The target is Nodulation protein S from Hyphomicrobiales.

Target sequence: MRSSRSDIRRCFGCRFPKVLSPTHSKSGARPAIHGKLAPYCKRLTVIDVVPRAIARTRQRMKESSHINWIVADVRQFSTQQLFDLIVVAEVLYYLEDVAAIRTAVHNLVSMLAPSGHMVFGSAIDANCRRWGHVAGTETVIAMLNETLIEVEQLYCRGASVNEDCLLSRFQKSTT

Starting minibinder sequence: SVYEEALKILEEEGEDFLDDPKYLMAIRLAKKAIKKGDSKEVQKEEREILKEYLNFMKGEDEEIDEIIEKVIKILEEAEQ

Co-folded model of the target and the binder:
């Protein structure tokens, strides 16, 4: 996924455990997604349900004063603000069932501005189910296609096929 | 078993991370391996699943990574 440095005004990020990118395949070096996003956003909101994850990341990025760090559950987070870019990586498969995932997806879409982009990346369904999760990326992509337009999809190879991920970018209608 | 040792390391050294769903999943996978039968094929499969997940977790938190590396090491020693 690529964007110009000044095109993005407000970004939302949800759980930053790993960065997914077209160049992130067989290498063990994976830069944190919030580090890649912060220079390109005038404002960045970061949520995670884990207080330690927020505290650790805030300390690492303490020079970035435009980041709003929030301990919150993605299903419950509510704001009147709309975001030009929403990035969700490696978080939704921890939810207890498909209905919970759908609730989170609908909440995220509701916060996306007209013409906004959503980037979603996660382990593929088969790999998530191997680990005991209910669903993975293909399931979420199907939900996003109900309301957004898929504009790009990339298959990201892991160290083995059991670590493969899918990265997709969606756009909200201008209307 | 090696999974009981892994579980002990995860729970005792990672006491501060038990509110993290990602860390709890590592614990769940170790518990699953303990509950499965002793056949060579079942135990190999459970070991690989746990190792895959632990490697997926690495790179985010240095304290968690140290714990994970200990667990991976004992799992690999059990393969020999």
């Amino acid at each position: 996924m690529r964007s110009s440095r000044s095109d993005i005004r407000r970004c939302f990020g949800c759980r930053f455990p790993k960065v997914l990118s077209p160049t992130h395949s067989k290498s063990g070096a994976r830069p944190a997604i919030h580090g890649k996003l912060a220079p390109y956003c005038k404002r960045l909101t970061v949520i995670d349900v884990v207080p330690r994850a927020i505290a650790r990341t805030r300390q690492r990025m303490k020079e970035s004063s435009h980041i709003n760090w929030i301990v919150a559950d993605v299903r419950q987070f509510s704001t009147q603000q709309l975001f030009d870019l929403i990035v969700v990586a490696e978080v939704l498969y921890y939810l207890e069932d498909v209905a919970a995932i759908r609730t989170a997806v609908h909440n995220l879409v509701s916060m996306l501005a007209p013409s906004g982009h959503m980037v979603f990346g996660s382990a593929i369904d088969a790999n998530c189910r191997r680990w005991g999760h209910v669903a993975g990326t293909e399931t979420v992509i199907a939900m996003l296609n109900e309301t957004l337009i898929e504009v790009e999809q990339l298959y990201c190879r892991g160290a083995s096929v059991n670590e493969d991920c899918l990265l997709s970018r969606f756009q909200k209608s201008t209307t | 078993s090696v999974y009981e040792e892994a579980l002990k390391i995860l729970e005792e050294e990672g006491e501060d991370f038990l509110d993290d769903p990602k860390y709890l999943m590592a614990i769940r996978l170790a518990k699953k391996a303990i509950k499965k039968g002793d056949s060579k094929e079942v135990q190999k499969e459970e070991r690989e699943i746990l190792k895959e997940y632990l490697n997926f977790m690495k790179g985010e938190d240095e304290e968690i990574d140290e714990i994970i590396e200990k667990v991976i090491k004992i799992l690999e020693e059990a393969e020999q």

All structures and changes in binding described here come from computer prediction, not from laboratory measurement.

## Trial 1: Phe17Leu

The starting design is the first reference, and its loop residue Phe17 rests against the target's Arg52. Swapping in leucine leaves the prediction essentially unchanged. Leu17 reaches the same arginine, which suggests that this contact does not need an aromatic ring.

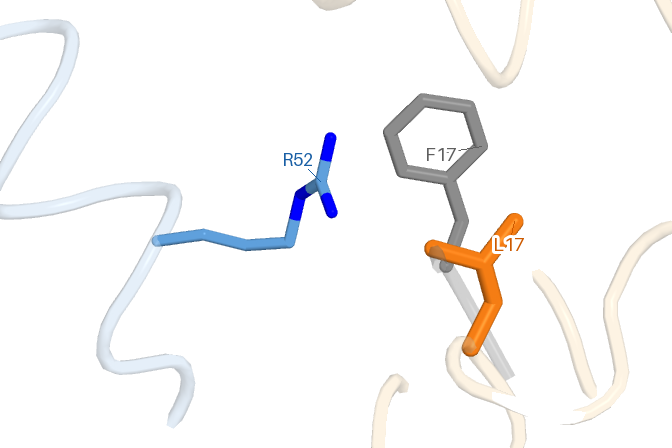
Phe17Leu beside the target's Arg52, with the old side chain in gray, the new one in orange and target residues in blue. Dashes in these pictures mark polar contacts in a single prediction; the text counts only contacts that most of the models share.

## Trial 2: Leu29Ile

Leu29, in the binder's second helix, only grazes the target's Trp131. With isoleucine there, the design comes out level in the prediction. Ile29 is just as peripheral, so rearranging its branches probably matters little. The binder also loses contacts from Met25 to Trp131 and from Arg28 to the target's Gly132, at no evident cost.

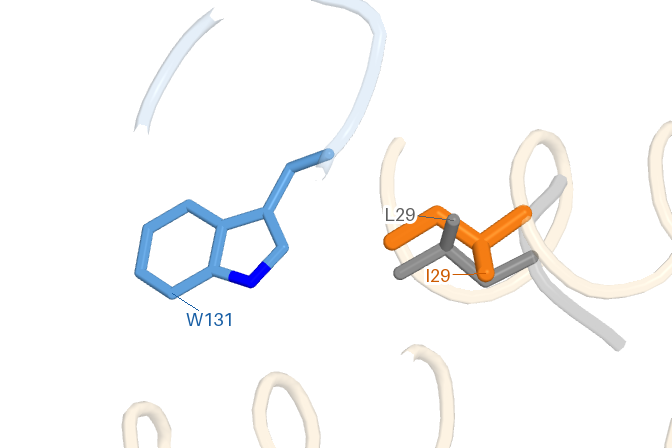
Leu29Ile near the target's Trp131.

## Trial 3: Glu48Ser

The binder's third helix carries Glu48, which makes only glancing contact with the target's Arg130. The calculation is indifferent to a swap to serine. Ser48 remains at the fringe of the arginine, and the glutamate had formed no salt bridge, so removing its charge apparently sacrifices little.

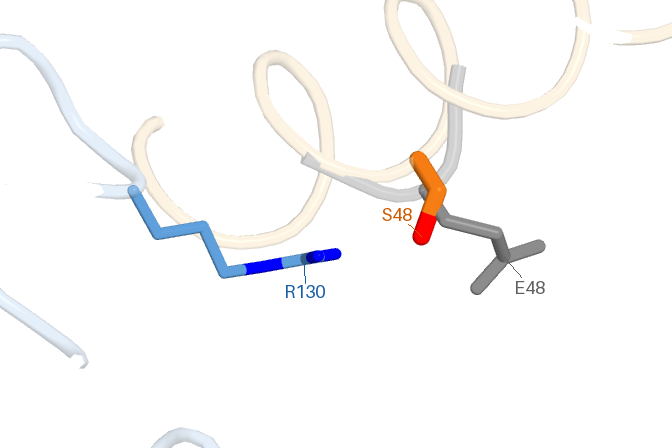
Glu48Ser near the target's Arg130.

## Trial 4: Asp61Glu

Asp61, in a binder loop, forms salt bridges with the target's Arg52 and Arg56. Lengthening it to glutamate is computed to be neutral. Glu61 still lies against Arg56 and pairs with its charge, but lets go of Arg52. One salt bridge from this position seems to be enough.

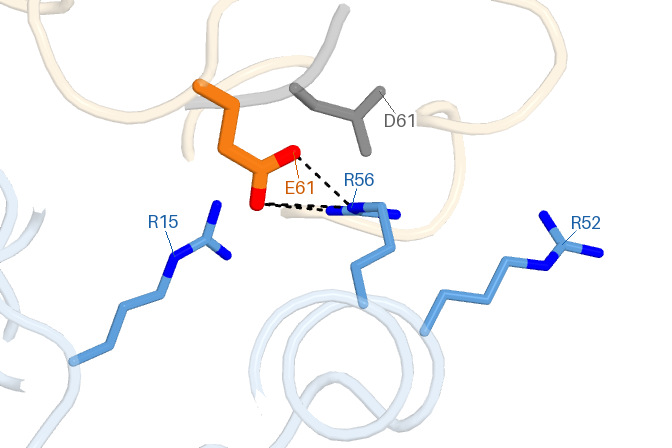
Asp61Glu with the target's Arg15, Arg52 and Arg56.

## Trial 5: Leu29Tyr

The binder's Leu29, at the edge of the target's Trp131, now becomes tyrosine. This design comes out behind in the prediction and is not kept. The binder cannot be placed with confidence, so there are no new contacts to interpret. The large ring may be hard to accommodate, but that is conjecture.

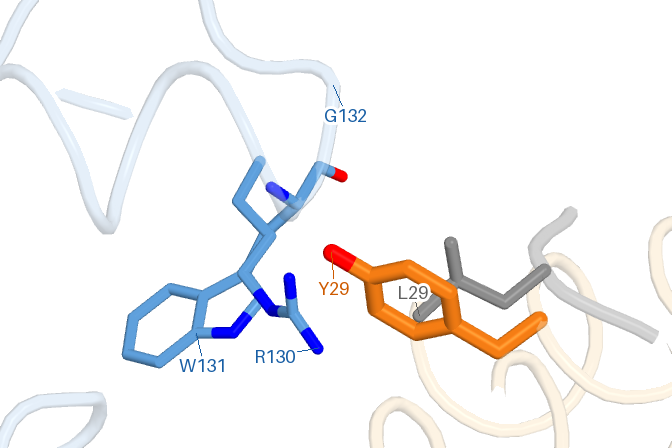
Leu29Tyr with the target's Arg130, Trp131 and Gly132.

## Trial 6: Phe56Tyr

Phe56, in the binder's third helix, lies against the target's Lys18 and Trp131. Tyrosine adds a single hydroxyl to its ring. The swap is favored by the calculation, and this design becomes the reference.

Tyr56 hydrogen-bonds to the target's Glu90 and to the backbone of Ala123, while its own backbone bonds to Lys18. It also fits against the target's Glu90, Ala123, Trp131 and Glu163, and the binder's Ile49 gains contact with Trp131. The likely lesson is that this pocket is partly polar: the ring supplies packing, and the hydroxyl satisfies partners that phenylalanine cannot.

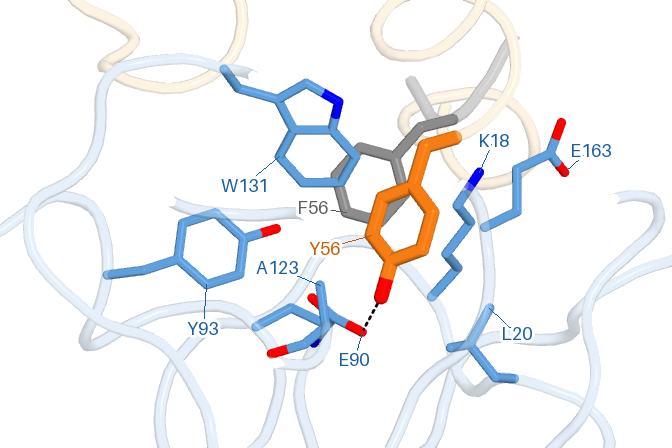
Phe56Tyr among target residues including Lys18, Glu90, Ala123, Trp131 and Glu163.

## Trial 7: Tyr53Phe

One helical turn away, the binder's Tyr53 hydrogen-bonds to the target's Tyr94 and leans on Trp131. Removing its hydroxyl makes no appreciable difference to the prediction. Phe53 loses the bond but packs against both aromatic residues, so the ring appears to do the work here. The value of a hydroxyl depends on its surroundings.

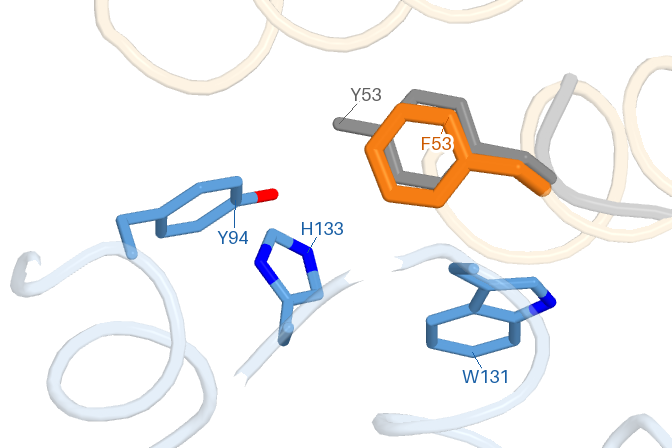
Tyr53Phe with the target's Tyr94, Trp131 and His133.

## Trial 8: Ile49Leu

Ile49, also in the binder's third helix, sits against the target's Arg130 and Trp131. Its isomer leucine is computed to be unfavorable, and isoleucine stays. Leu49 touches the same two residues, but the binder's Tyr56 no longer packs against the target's Glu90 and Ala123. A different branching pattern may shift the helix enough to loosen the tyrosine in its pocket.

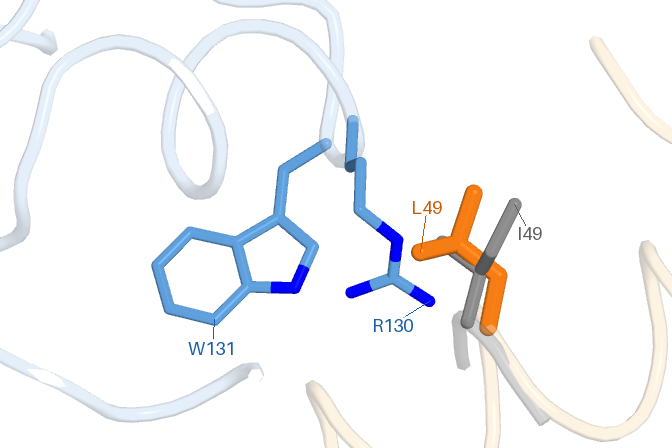
Ile49Leu against the target's Arg130 and Trp131.

## Trial 9: Asp38Leu

Asp38 lies in a binder loop and has no consistent contact with the target. Replaced by leucine, it yields a design that comes out ahead in the prediction and takes over as the reference. Leu38 is no more engaged with the target, although the binder's Phe17 gains contact with the target's Arg56. The contacts offer no clear explanation, and any effect is presumably indirect.

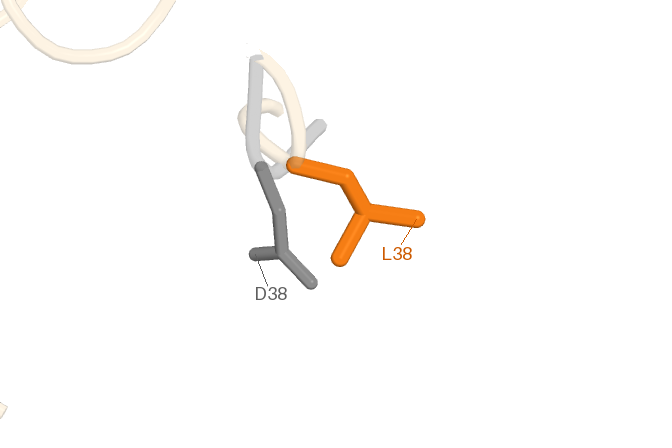
Asp38Leu, with no target residue close enough to be drawn.

## Trial 10: Pro21Val

Near the start of the binder's second helix, Pro21 presses on the target's Tyr94. The calculation disfavors a swap to valine, so proline is retained. Val21 still touches Tyr94, and the contacts do not account for the result. Proline restricts the backbone and often suits the first turn of a helix, a role that valine may fill less well.

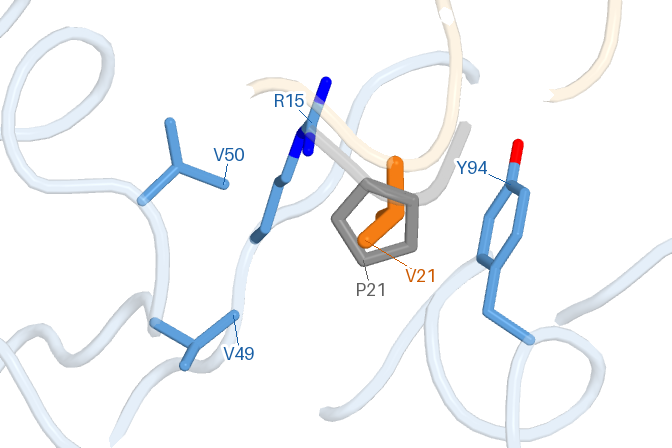
Pro21Val with the target's Arg15, Val49, Val50 and Tyr94.

## Trial 11: Met25His

Met25, one turn further along that binder helix, contacts the target's His133. Histidine in its place is computed to be favorable and joins the reference. His25 hydrogen-bonds to the backbone of the target's Trp131 and packs against Gly132 and His133. Exposed backbone offers polar partners, so a side chain that can both pack and donate a hydrogen bond plausibly suits this loop better than methionine.

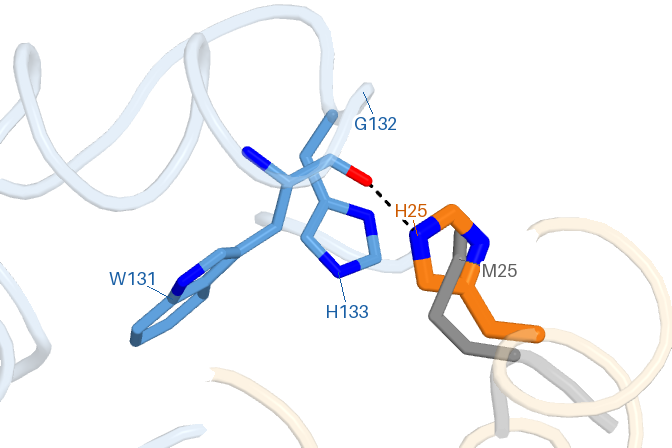
Met25His beside the target's Trp131, Gly132 and His133.

## Trial 12: Lys22Gln

Lys22, in the binder's second helix, lies along the target's Tyr94. With glutamine there, the design comes out far behind in the prediction and is dropped. Gln22 keeps the Tyr94 contact and even adds a hydrogen bond to the backbone of the target's Glu90, while the binder's Glu52 stops packing on the target's Arg130. Lysine's reach or its positive charge near Glu90 may matter, although no salt bridge is seen.

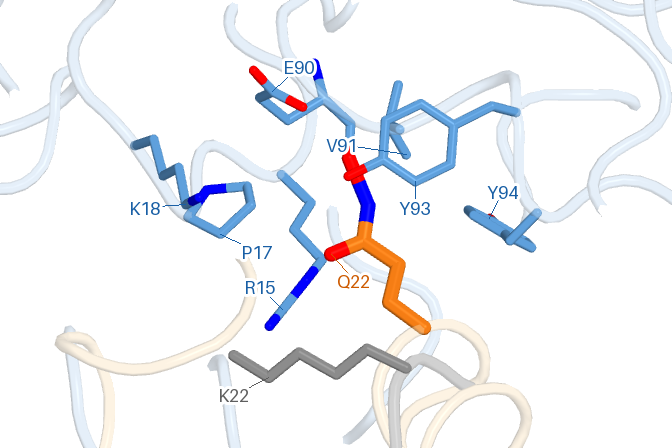
Lys22Gln among target residues including Glu90, Tyr93 and Tyr94.

## Trial 13: Tyr3Phe

Tyr3 belongs to the binder's first helix and makes no lasting contact with the target. The calculation favors phenylalanine here, making this design the new reference. Phe3 also stays clear of the target, and the binder's Glu60 loses a hydrogen bond to the backbone of the target's Lys18. Nothing at the interface explains the gain.

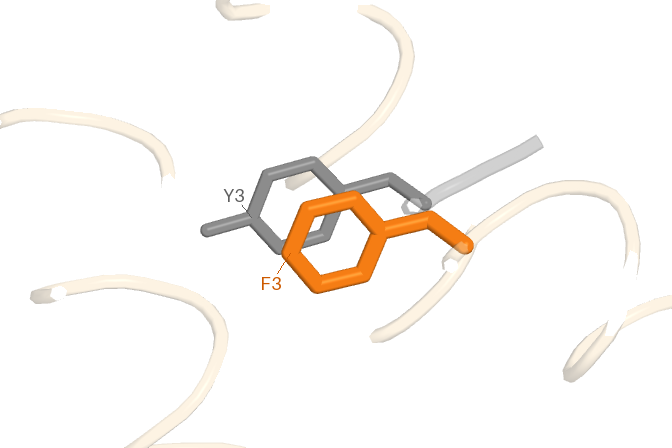
Tyr3Phe, with no target residue near enough to be shown.

## Trial 14: Pro21Val

The valine swap is repeated on the current reference, where the binder's Pro21 touches the target's Val49 as well as Tyr94. Again it is computed to be unfavorable and is set aside. Val21 contacts only Tyr94, which the binder's His25 now touches too. The same result in two backgrounds supports the idea that proline's compact, rigid ring suits this spot.

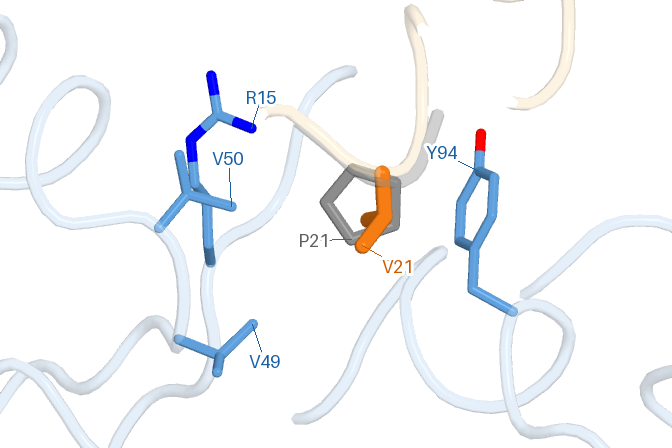
Pro21Val near the target's Arg15, Val49, Val50 and Tyr94.

## Trial 15: Ile49Trp

The binder's Ile49, still against the target's Arg130 and Trp131, is swapped for tryptophan. This change is strongly disfavored by the calculation and is discarded. Trp49 touches only Arg130. The binder also loses packing between Glu52 and Arg130, and between Tyr56 and the target's Cys165. As with leucine, the disturbance reaches Tyr56, suggesting that isoleucine's particular shape helps seat the whole helix.

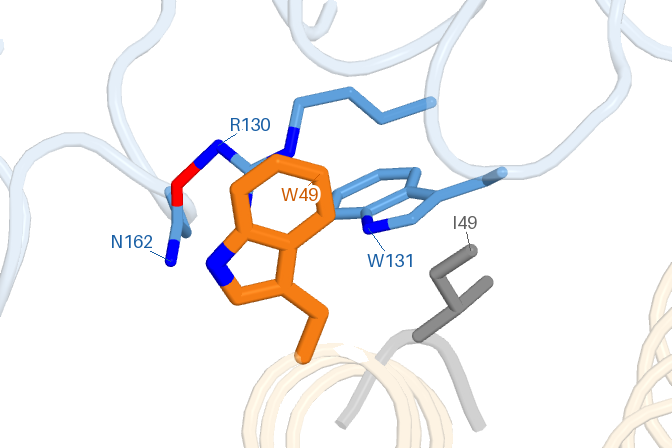
Ile49Trp with the target's Arg130, Trp131 and Asn162.

## Trial 16: His25Thr

The binder's His25 bonds to the backbone of the target's Trp131 and rests on His133. Threonine comes out about even with it in the prediction, so the reference keeps histidine. Thr25 packs against and hydrogen-bonds to His133, while the binder's Arg28 takes over the bond to Trp131. Either polar side chain can apparently serve, provided this target loop finds hydrogen-bond partners.

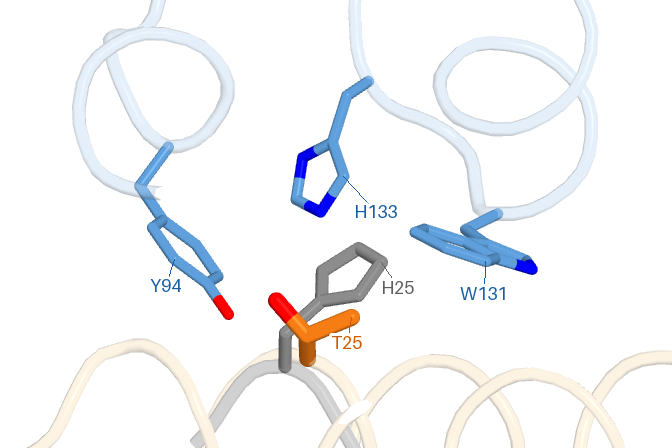
His25Thr with the target's Tyr94, Trp131 and His133.

## Trial 17: Leu29Ala

Leu29 of the binder, which just brushes the target's Trp131, is trimmed to alanine. The calculation shows no real preference, and leucine remains. Ala29 makes no regular contact with the target. Taken with the isoleucine and tyrosine swaps, this suggests a position that contributes little but has limited room for bulk.

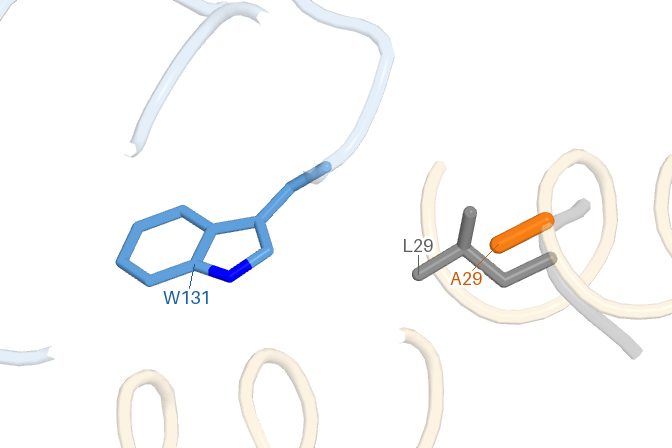
Leu29Ala near the target's Trp131.

## Trial 18: Lys22His

The binder's Lys22, alongside the target's Tyr94, is swapped for histidine. The design comes out behind in the prediction, and lysine stays. His22 touches the target's Arg15 and Tyr94 and, like glutamine, bonds to the backbone of Glu90. Both replacements are shorter than lysine and largely uncharged, and their extra hydrogen bond seemingly cannot make up for that.

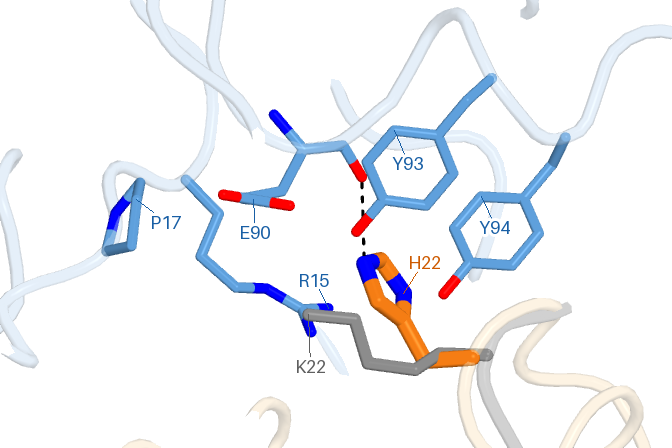
Lys22His among target residues including Arg15, Glu90 and Tyr94.

## The final design

The best design is the reference from trial 13, which carries Phe56Tyr, Asp38Leu, Met25His and Tyr3Phe. It comes out far ahead of the starting design in the prediction, and its interface is modelled with confidence.

Final sequence: SVFEEALKILEEEGEDFLDDPKYLHAIRLAKKAIKKGLSKEVQKEEREILKEYLNYMKGEDEEIDEIIEKVIKILEEAEQ

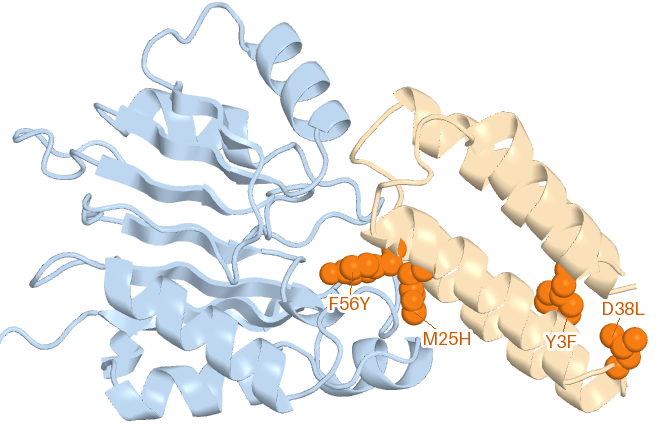
The whole final complex, with the target in pale blue, the binder in pale orange and the side chains that differ from the start as orange spheres.

## What this target wants from a binder

The predictions favor an interface built on the binder's second and third helices, set against the target's Tyr94 and Trp131. In the third helix, they favor tyrosine at 56, bonding to the target's Glu90 and Ala123, and isoleucine at 49, against Arg130 and Trp131. Either tyrosine or phenylalanine serves at 53. In the second helix, they favor Pro21 and Lys22 against the target's Tyr94, and a hydrogen-bonding residue such as histidine or threonine at 25.

Around this core, the binder's Asp16, Asp20, Glu52 and Asp61 pair with the target's Arg52, Arg15, Arg130 and Arg56, respectively, although only position 61 was varied. Binder positions 17 and 48 tolerate the swaps tried, while Phe3 and Leu38 are favored for reasons the interface does not reveal.

The calculations argue against leucine and especially tryptophan at binder position 49, histidine and especially glutamine at 22, valine at 21 and tyrosine at 29. A new hydrogen bond is not enough by itself: the predictions favor one at 56 and 25, but not at the price of Lys22.